Q: A proline sits among charged residues in a loop of the target, a DUF7344 domain-containing protein from Haloarculaceae. How does an antibody Fv meet it?

Target: MTISQTTTTNRDLGDAFDILGSYRRRLVLARASGADEAVPIGRLATELAAAEAEKPETAVTTSERDRNKIRLHHADIPALAAAGLVRYDPQRRLVSAGELPLEGEEWLEMPVVEALEAWNGR

Starting Fv: VH: QVQLLQGGAGLLKPSETLSLTCAVYGGSVSRYIWSWIRQPPGKGLEWIGEISIFGKTFYNPSLESRISISVDTSKNQVFLRVRFVTAADTAVYFCSGTDSENEDPLGMQIWGQGTMVTVSS VL: DIVMTQSPLSLPVTPGEPASISCRSSQSLVDSDGKSRLVWYLQKPGQAPHLLIYLASNRFSGVPGRFSGSGSGTDFTLKISRVEVEDVGVYYCMQVSEYPATFGQGTKLEIK

The two are predicted to dock like this:
């Protein structure tokens, strides 16, 4: 197996499908691309915990937030960084967007087929 | 220093819609989780609901079907609507903010001056 | 909903003397980190409430040192070591452990 792609479309589509199939990863992209500054993973973790528990952010527990911090820090953000989509400062726990084909809420609201098309057109 | 200035209608008839505004000065509406709290005359405080910095809303289940909270980032304002009001909705209404970047549960750190709403009987 | 019960509901105090306000919750407010999600506010006459204490015992920035909070689980206390005239108003506890957030009935502190 070669490291190089047979076509950019096939490799990019596989990466896009993995990312777009993950609500957590789309949320990271939405928040990073919609922000003027780098985003703390604690902010993302709180939002994810609130969504998972179906409750206000102000009622999110420490363990709910910490579980999401762990997943973001060890899995989601590294995968996005490896794909070149975000830059991550693991010491400061800050994430910022790279150059992205979608911005803000588009990552969360756009149907998967349209998002794949926008991804391929980048 | 962040300051909140409230506006909106004060006197309503039953079945009308209450509409209140909370204008944010000295800071960004996007920095805070916004809540509405009300206080009937001579009585205690009741949490109405909250909206996250990304627009997700949660309402007190006792009022849920009648409540709408929204944010307009271009105007730097927070809004409350309460549909089908009755005399029981007579209260002072407060908007308040909770710092979205502090993970400690601080409660409501900044408060508007309050808006008295009277619903005629 | 978590019911918050304050006592006393009315508290007349002579300036310079201590005051103590109790708040009890219908279920534990202890978070997974061992801290209790209990907040205290003061509403001075004609004003909006303002934050005094969070996490049961942490004074918010700018709050005078004469205010202290204690307790854990279901039983909480706010103490004022030496009441000043400017401390008059209604004190509320609030829980942020469960949705919806709920307040105690309030304790009206008055100068005798």
């Amino acid at each position: 197996m070669t490291i190089s792609q047979t076509t950019t479309t096939n490799r990019d589509l596989g990466d896009a499908f993995d990312i777009l199939g993950s609500y957590r990863r789309r949320l990271v992209l939405a928040r990073a691309s919609g922000a003027d500054e780098a985003v703390p993973i604690g902010r993302l973790a709180t939002e994810l915990a609130a969504a998972e528990a179906e409750k206000p952010e102000t009622a999110v527990t420490t363990s709910e937030r910490d579980r999401n911090k762990i997943r973001l820090h060890h899995a989601d953000i590294p995968a996005l960084a490896a794909a070149g989509l975000v830059r991550y400062d693991p010491q400061r726990r800050l994430v910022s967007a790279g150059e992205l084909p979608l911005e803000g809420e588009e990552w969360l609201e756009m149907p998967v087929v349209e998002a794949l098309e926008a991804w391929n057109g980048r | 220093q962040v300051q909140l200035l409230q506006g909106g209608a004060g006197l309503l008839k039953p079945s009308e819609t209450l509409s209140l505004t909370c204008a944010v000065y000295g800071g960004s509406v996007s920095r805070y989780i916004w809540s509405w709290i009300r206080q009937p005359p001579g009585k205690g405080l009741e949490w109405i609901g909250e909206i996250s910095i990304f627009g997700k809303t949660f309402y007190n289940p006792s009022l849920e079907s009648r409540i709408s909270i929204s944010v307009d980032t271009s105007k730097n304002q927070v809004f409350l609507r309460v549909r089908f009001v009755t005399a029981a909705d007579t209260a002072v209404y407060f908007c308040s903010g909770t710092d979205s970047e502090n993970e400690d549960p601080l409660g409501m750190q900044i408060w508007g001056q309050g808006t008295m709403v009277t619903v005629s009987s | 909903d978590i019911v918050m019960t304050q006592s006393p509901l009315s508290l007349p105090v002579t300036p310079g003397e201590p005051a103590s306000i109790s708040c009890r919750s219908s279920q534990s407010l202890v978070d997974s980190d061992g801290k209790s999600r209990l907040v205290w506010y003061l509403q001075k006459p004609g004003q909006a409430p303002h934050l005094l204490i969070y996490l049961a015992s942490n004074r918010f920035s700018g709050v005078p040192g004469r205010f202290s909070g204690s307790g854990s689980g279901t039983d909480f206390t706010l103490k004022i070591s030496r009441v000043e005239v400017e401390d008059v108003g209604v004190y509320y506890c609030m829980q942020v452990s469960e949705y919806p957030a709920t307040f105690g009935q309030g304790t009206k502190l008055e100068i005798k």

A: With each chain numbered sequentially, that proline is target P56, and heavy-chain W47, E50 and F58 and light-chain Y99 gather around it. All structures and binding changes here are computed predictions, not measurements.

Q: Would heavy-chain I33L and E101Y be a step backward?

A: No, a predicted step forward, and they become the baseline. In CDR-H3, E101 has no steady contact, whereas Y101 lies against target E37, P40 and R43. In CDR-H1, L33 keeps target E57 but gives up T58. Replacing an acid with a ring near target E37 plausibly relieves repulsion and adds packing, though neither substitution is isolated.

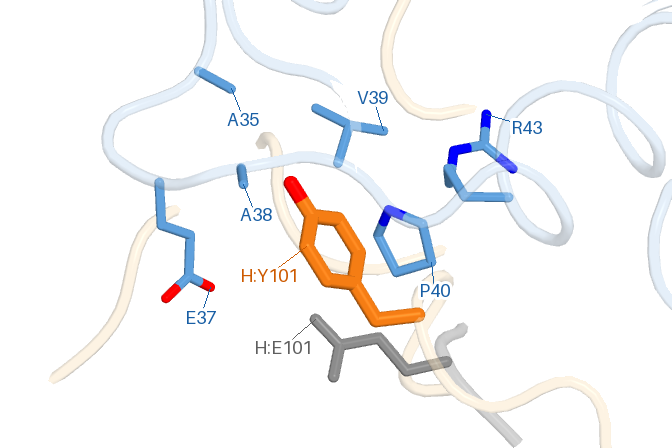
Heavy-chain E101Y near target E37, P40 and R43, with the old side chain gray, the new one orange and target residues blue. Dashes in these pictures mark polar contacts in a single prediction; the text goes by what most predictions agree on, which may be fewer bonds.

Q: Can I order heavy-chain F58Y and T98V with light-chain A56G without losing binding?

A: Yes, predicted binding holds steady, and the baseline stays. In CDR-H2, Y58 covers target E54, K55 and P56 just as phenylalanine does. V98 in CDR-H3 turns a glancing touch on target T58 into packing, while light-chain position 56, in CDR-L2, has no lasting contact either way.

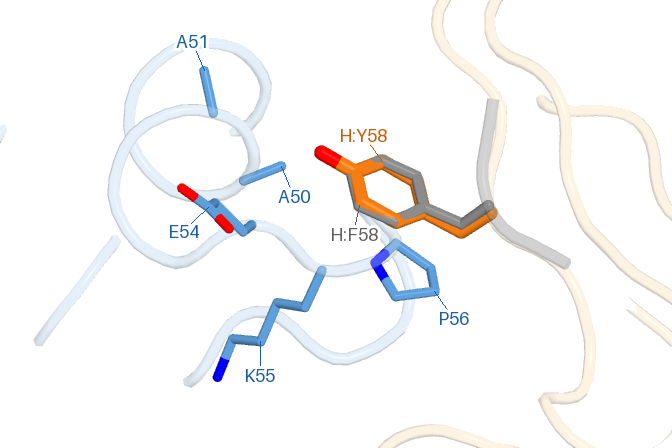
Heavy-chain F58Y beside target E54, K55 and P56.

Q: Would heavy-chain R31S with I53R be preferred over the baseline?

A: No, the baseline is predicted to bind better. R31S removes a CDR-H1 salt bridge to target E37. In CDR-H2, where I53 has no steady partner, arginine brings a positive charge against target R43. Either the lost attraction or the added repulsion could be responsible.

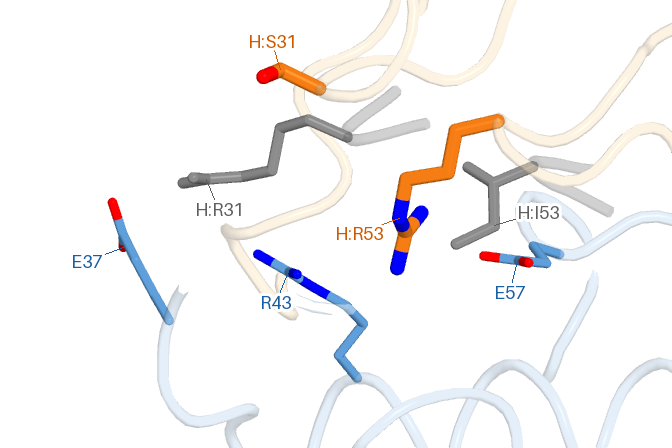
Heavy-chain I53R and R31S with target E37, R43 and E57.

Q: Does heavy-chain S30R with light-chain V96L outperform the baseline?

A: No, they are predicted to perform alike, so neither is kept. R30 gives CDR-H1 a new hydrogen bond to the target G34 backbone, while L96 in CDR-L3, like valine, only grazes target T58 and A59. CDR-H2 gains packing as CDR-H3 loses some, perhaps an even trade.

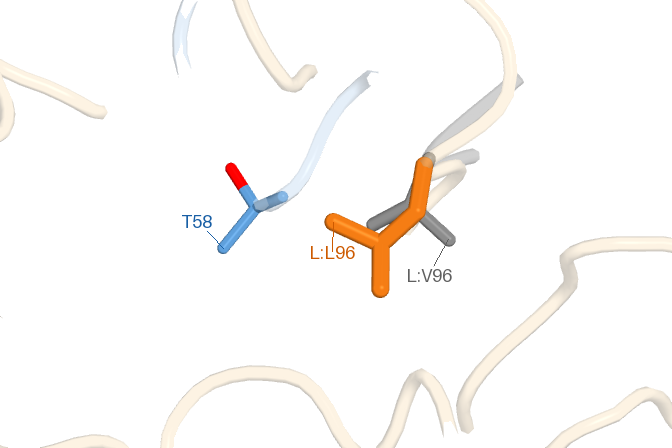
Light-chain V96L near target T58.

Q: How does light-chain R37E affect recognition of the target?

A: Predicted recognition improves, and this becomes the baseline. The CDR-L1 arginine hydrogen-bonds to the backbone of target T58 and V60 but sits close to the like-charged target R65. With glutamate the pose shifts, and it rests on target T61 and hydrogen-bonds to the backbone and side chain of T62. Relieved repulsion and well-matched hydrogen bonds probably both help.

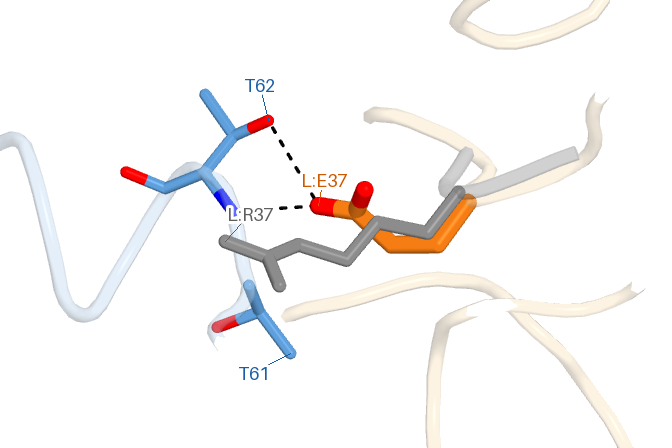
Light-chain R37E near target T61 and T62, with the old binder laid onto the new pose.

Q: Do heavy-chain F54G and light-chain Y99V impair binding?

A: Yes, predicted binding is severely impaired. F54 in CDR-H2 presses on target A30, R31 and E105, contact that glycine all but loses. In CDR-L3, valine keeps target P56 but lets go of K55. The pose moves, and heavy-chain W47 and E50 come off the proline. Losing either ring could drive this.

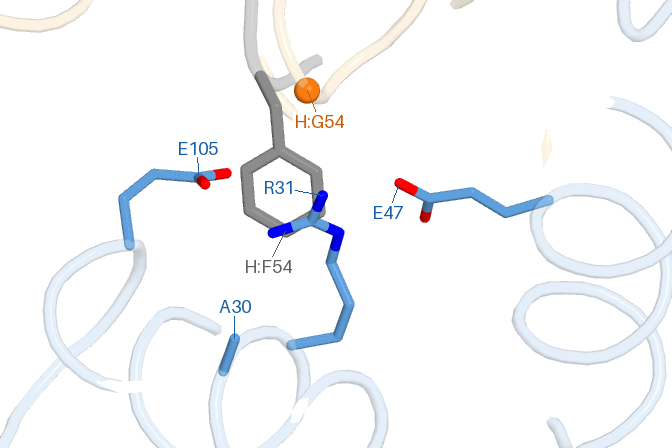
Heavy-chain F54G near target A30, R31, E47 and E105.

Q: Would heavy-chain F58Y alone be a step backward?

A: No, the prediction is more like standing still, and the baseline is unchanged. Both rings lie across target E54, K55 and P56, and the added hydroxyl brings no new contact here.

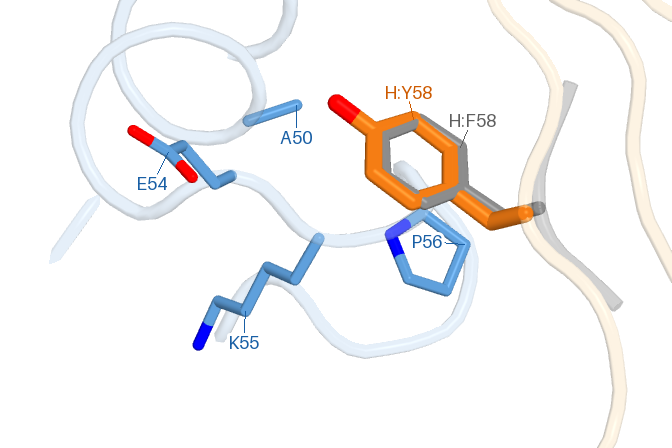
Heavy-chain F58Y alongside target A50, E54, K55 and P56.

Q: Can I order light-chain Y99H without worrying about binding?

A: Yes, binding is expected to hold, though with no gain to carry forward. Histidine loses tyrosine's contact with target K55 but stays on P56. A smaller flat ring seems sufficient against the proline.

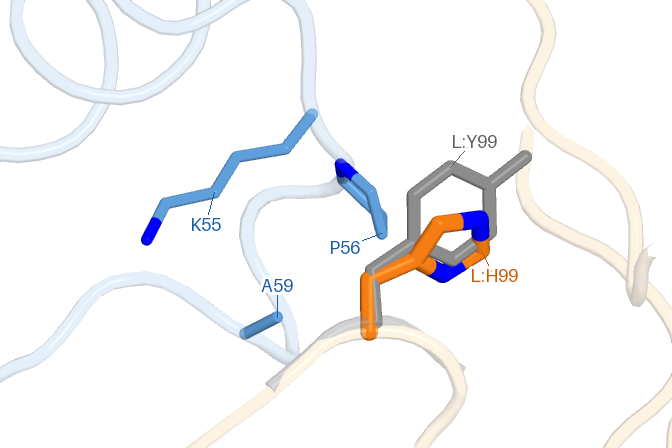
Light-chain Y99H near target K55, P56 and A59.

Q: Would heavy-chain E50S be preferred for engaging the target?

A: No, the baseline is predicted to bind far better. E50 in CDR-H2 nestles against target P56 and E57, hydrogen-bonding to the backbone of E57 and T58 and to the T58 side chain. With serine, no reliable binding arrangement emerges. It is probably too short to replace the carboxylate that anchors this loop.

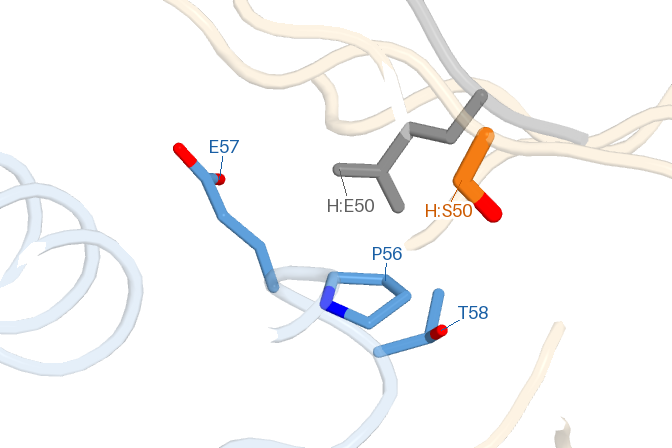
Heavy-chain E50S beside target P56, E57 and T58.

Q: Do heavy-chain S52Q and F58Y with light-chain V96L outperform the baseline?

A: Yes, they outperform it in the prediction, and all three carry forward. In CDR-H2, S52 has no steady contact, but the longer Q52 hydrogen-bonds to the target K55 backbone, as Y58 now does too. L96 sits on target T58 like valine, and heavy-chain F54 additionally reaches target L27 and L108. F58Y alone is neutral, so glutamine may matter, but the credit belongs to the combination.

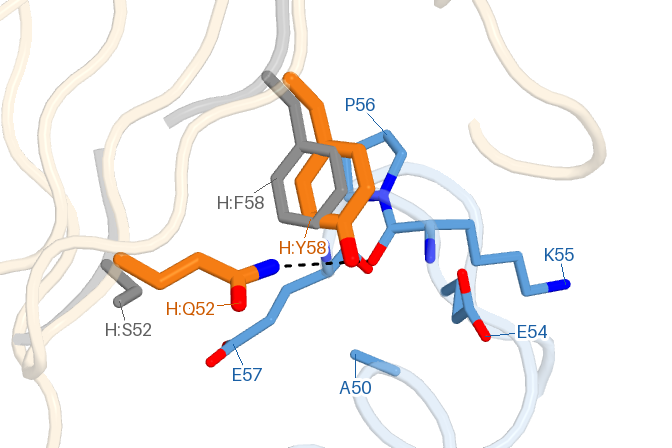
Heavy-chain F58Y and S52Q near target E54, K55, P56 and E57.

Q: What do heavy-chain L33H and Y58I do to recognition?

A: Predicted recognition suffers badly. H33 keeps leucine's packing on target E57 and adds hydrogen bonds to it and target R43. I58 retains target K55 and P56 but loses E54 and the backbone hydrogen bond. The missing ring may be costly, or histidine may fit poorly despite its new bonds.

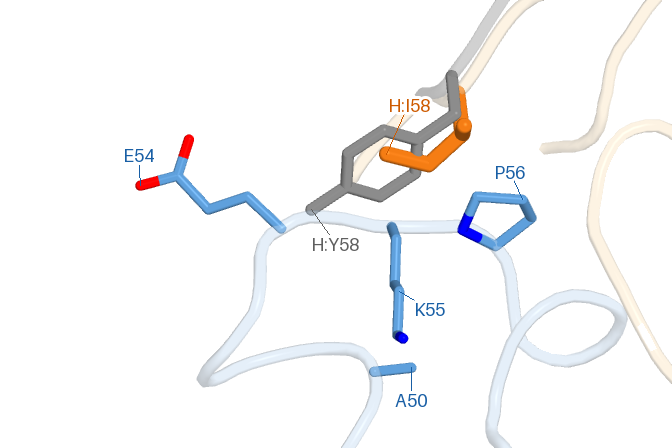
Heavy-chain Y58I beside target E54, K55 and P56.

Q: Does heavy-chain S100T with light-chain D31L and S32H impair binding?

A: Yes, heavily, according to the prediction. In CDR-H3, T100 still hydrogen-bonds to target R31 and R43, but loses serine's backbone bond to that R31. In CDR-L1, leucine cannot hydrogen-bond to the target T62 backbone as aspartate does, and also leaves target S63. H32 trades a faint touch on that serine for a hydrogen bond to target R65. The lost polar contacts are plausible causes, though none is isolated.

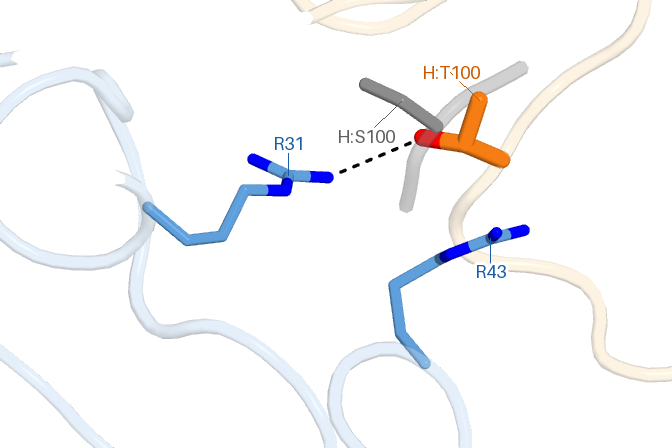
Heavy-chain S100T with target R31 and R43.

Q: Would light-chain Y99I be a step backward?

A: Yes, predicted binding worsens sharply. Isoleucine still meets target P56 and adds K55, while light-chain D31 loses its bond to the target T62 backbone. These contacts hardly explain so large a drop. Since histidine is tolerated and valine appears in another much weaker variant, a flat ring may suit the proline better than a branched side chain.

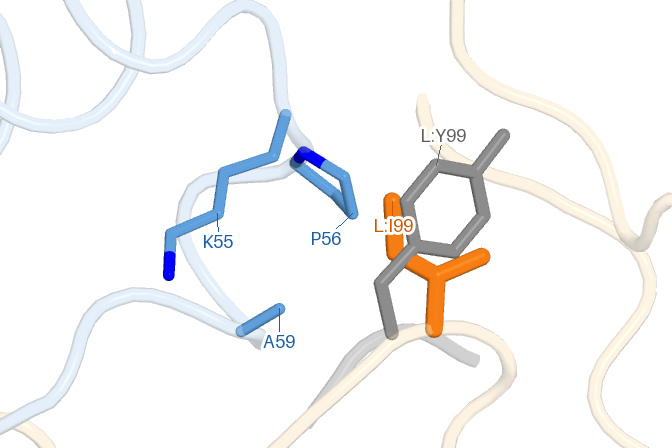
Light-chain Y99I near target K55, P56 and A59.

Q: Can I order heavy-chain S100T, Y101K and N102G without losing binding?

A: No, predicted binding drops steeply. K101 forms a salt bridge with target E37 but gives up tyrosine's packing on target A35 and its hydrogen bonds to the D36 and E37 backbone. T100 and G102 both lose the backbone bonds their predecessors make to target R43. New charge pairing apparently cannot offset this loosening of CDR-H3.

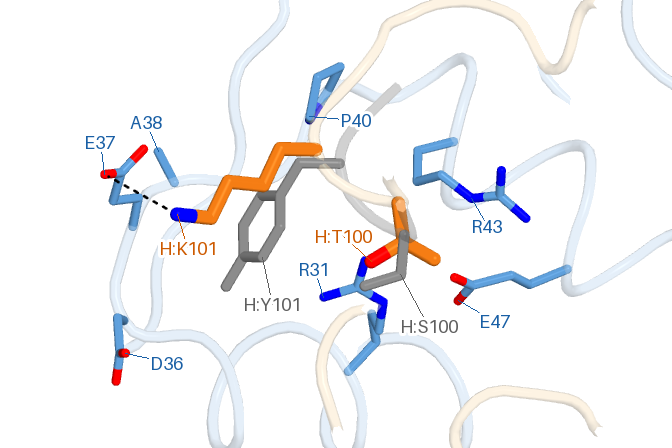
Heavy-chain Y101K and S100T near target R31, D36, E37 and R43.

Q: Which design comes out best overall?

A: The baseline from round ten, carrying heavy-chain I33L, S52Q, F58Y and E101Y with light-chain R37E and V96L. It is predicted to bind far better than the start, with a confidently modelled interface.

Final Fv: VH: QVQLLQGGAGLLKPSETLSLTCAVYGGSVSRYLWSWIRQPPGKGLEWIGEIQIFGKTYYNPSLESRISISVDTSKNQVFLRVRFVTAADTAVYFCSGTDSYNEDPLGMQIWGQGTMVTVSS VL: DIVMTQSPLSLPVTPGEPASISCRSSQSLVDSDGKSELVWYLQKPGQAPHLLIYLASNRFSGVPGRFSGSGSGTDFTLKISRVEVEDVGVYYCMQLSEYPATFGQGTKLEIK

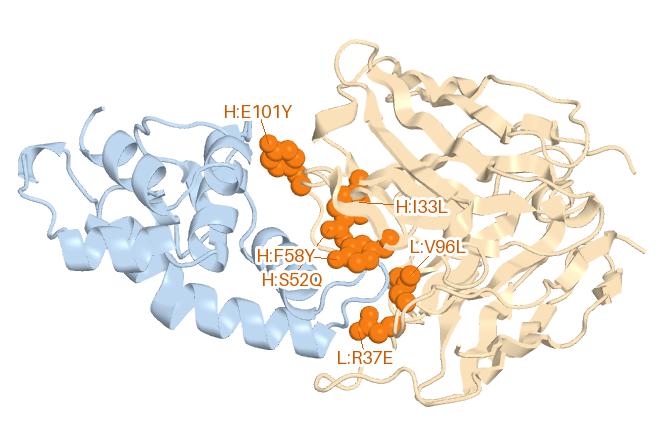
The whole final complex, with the target pale blue, the binder pale orange and side chains that differ from the start as orange spheres.

Q: What does this target want from a binder?

A: The predictions favor a close grip on the loop around target P56: glutamate at heavy-chain 50 to hydrogen-bond its backbone, a flat ring at light-chain 99 against the proline, and an acid rather than arginine at light-chain 37 facing target T62. Those preferences rest on single substitutions.

Combined substitutions suggest keeping aromatic rings at heavy-chain 54, 58 and 101, glutamine at heavy-chain 52, arginine at heavy-chain 31 opposite target E37, and the hydrogen bonds of heavy-chain S100 and N102 and light-chain D31. The predictions disfavor shortening the glutamate anchor, replacing those rings with small or branched side chains, and placing positive charge beside target R43 or R65.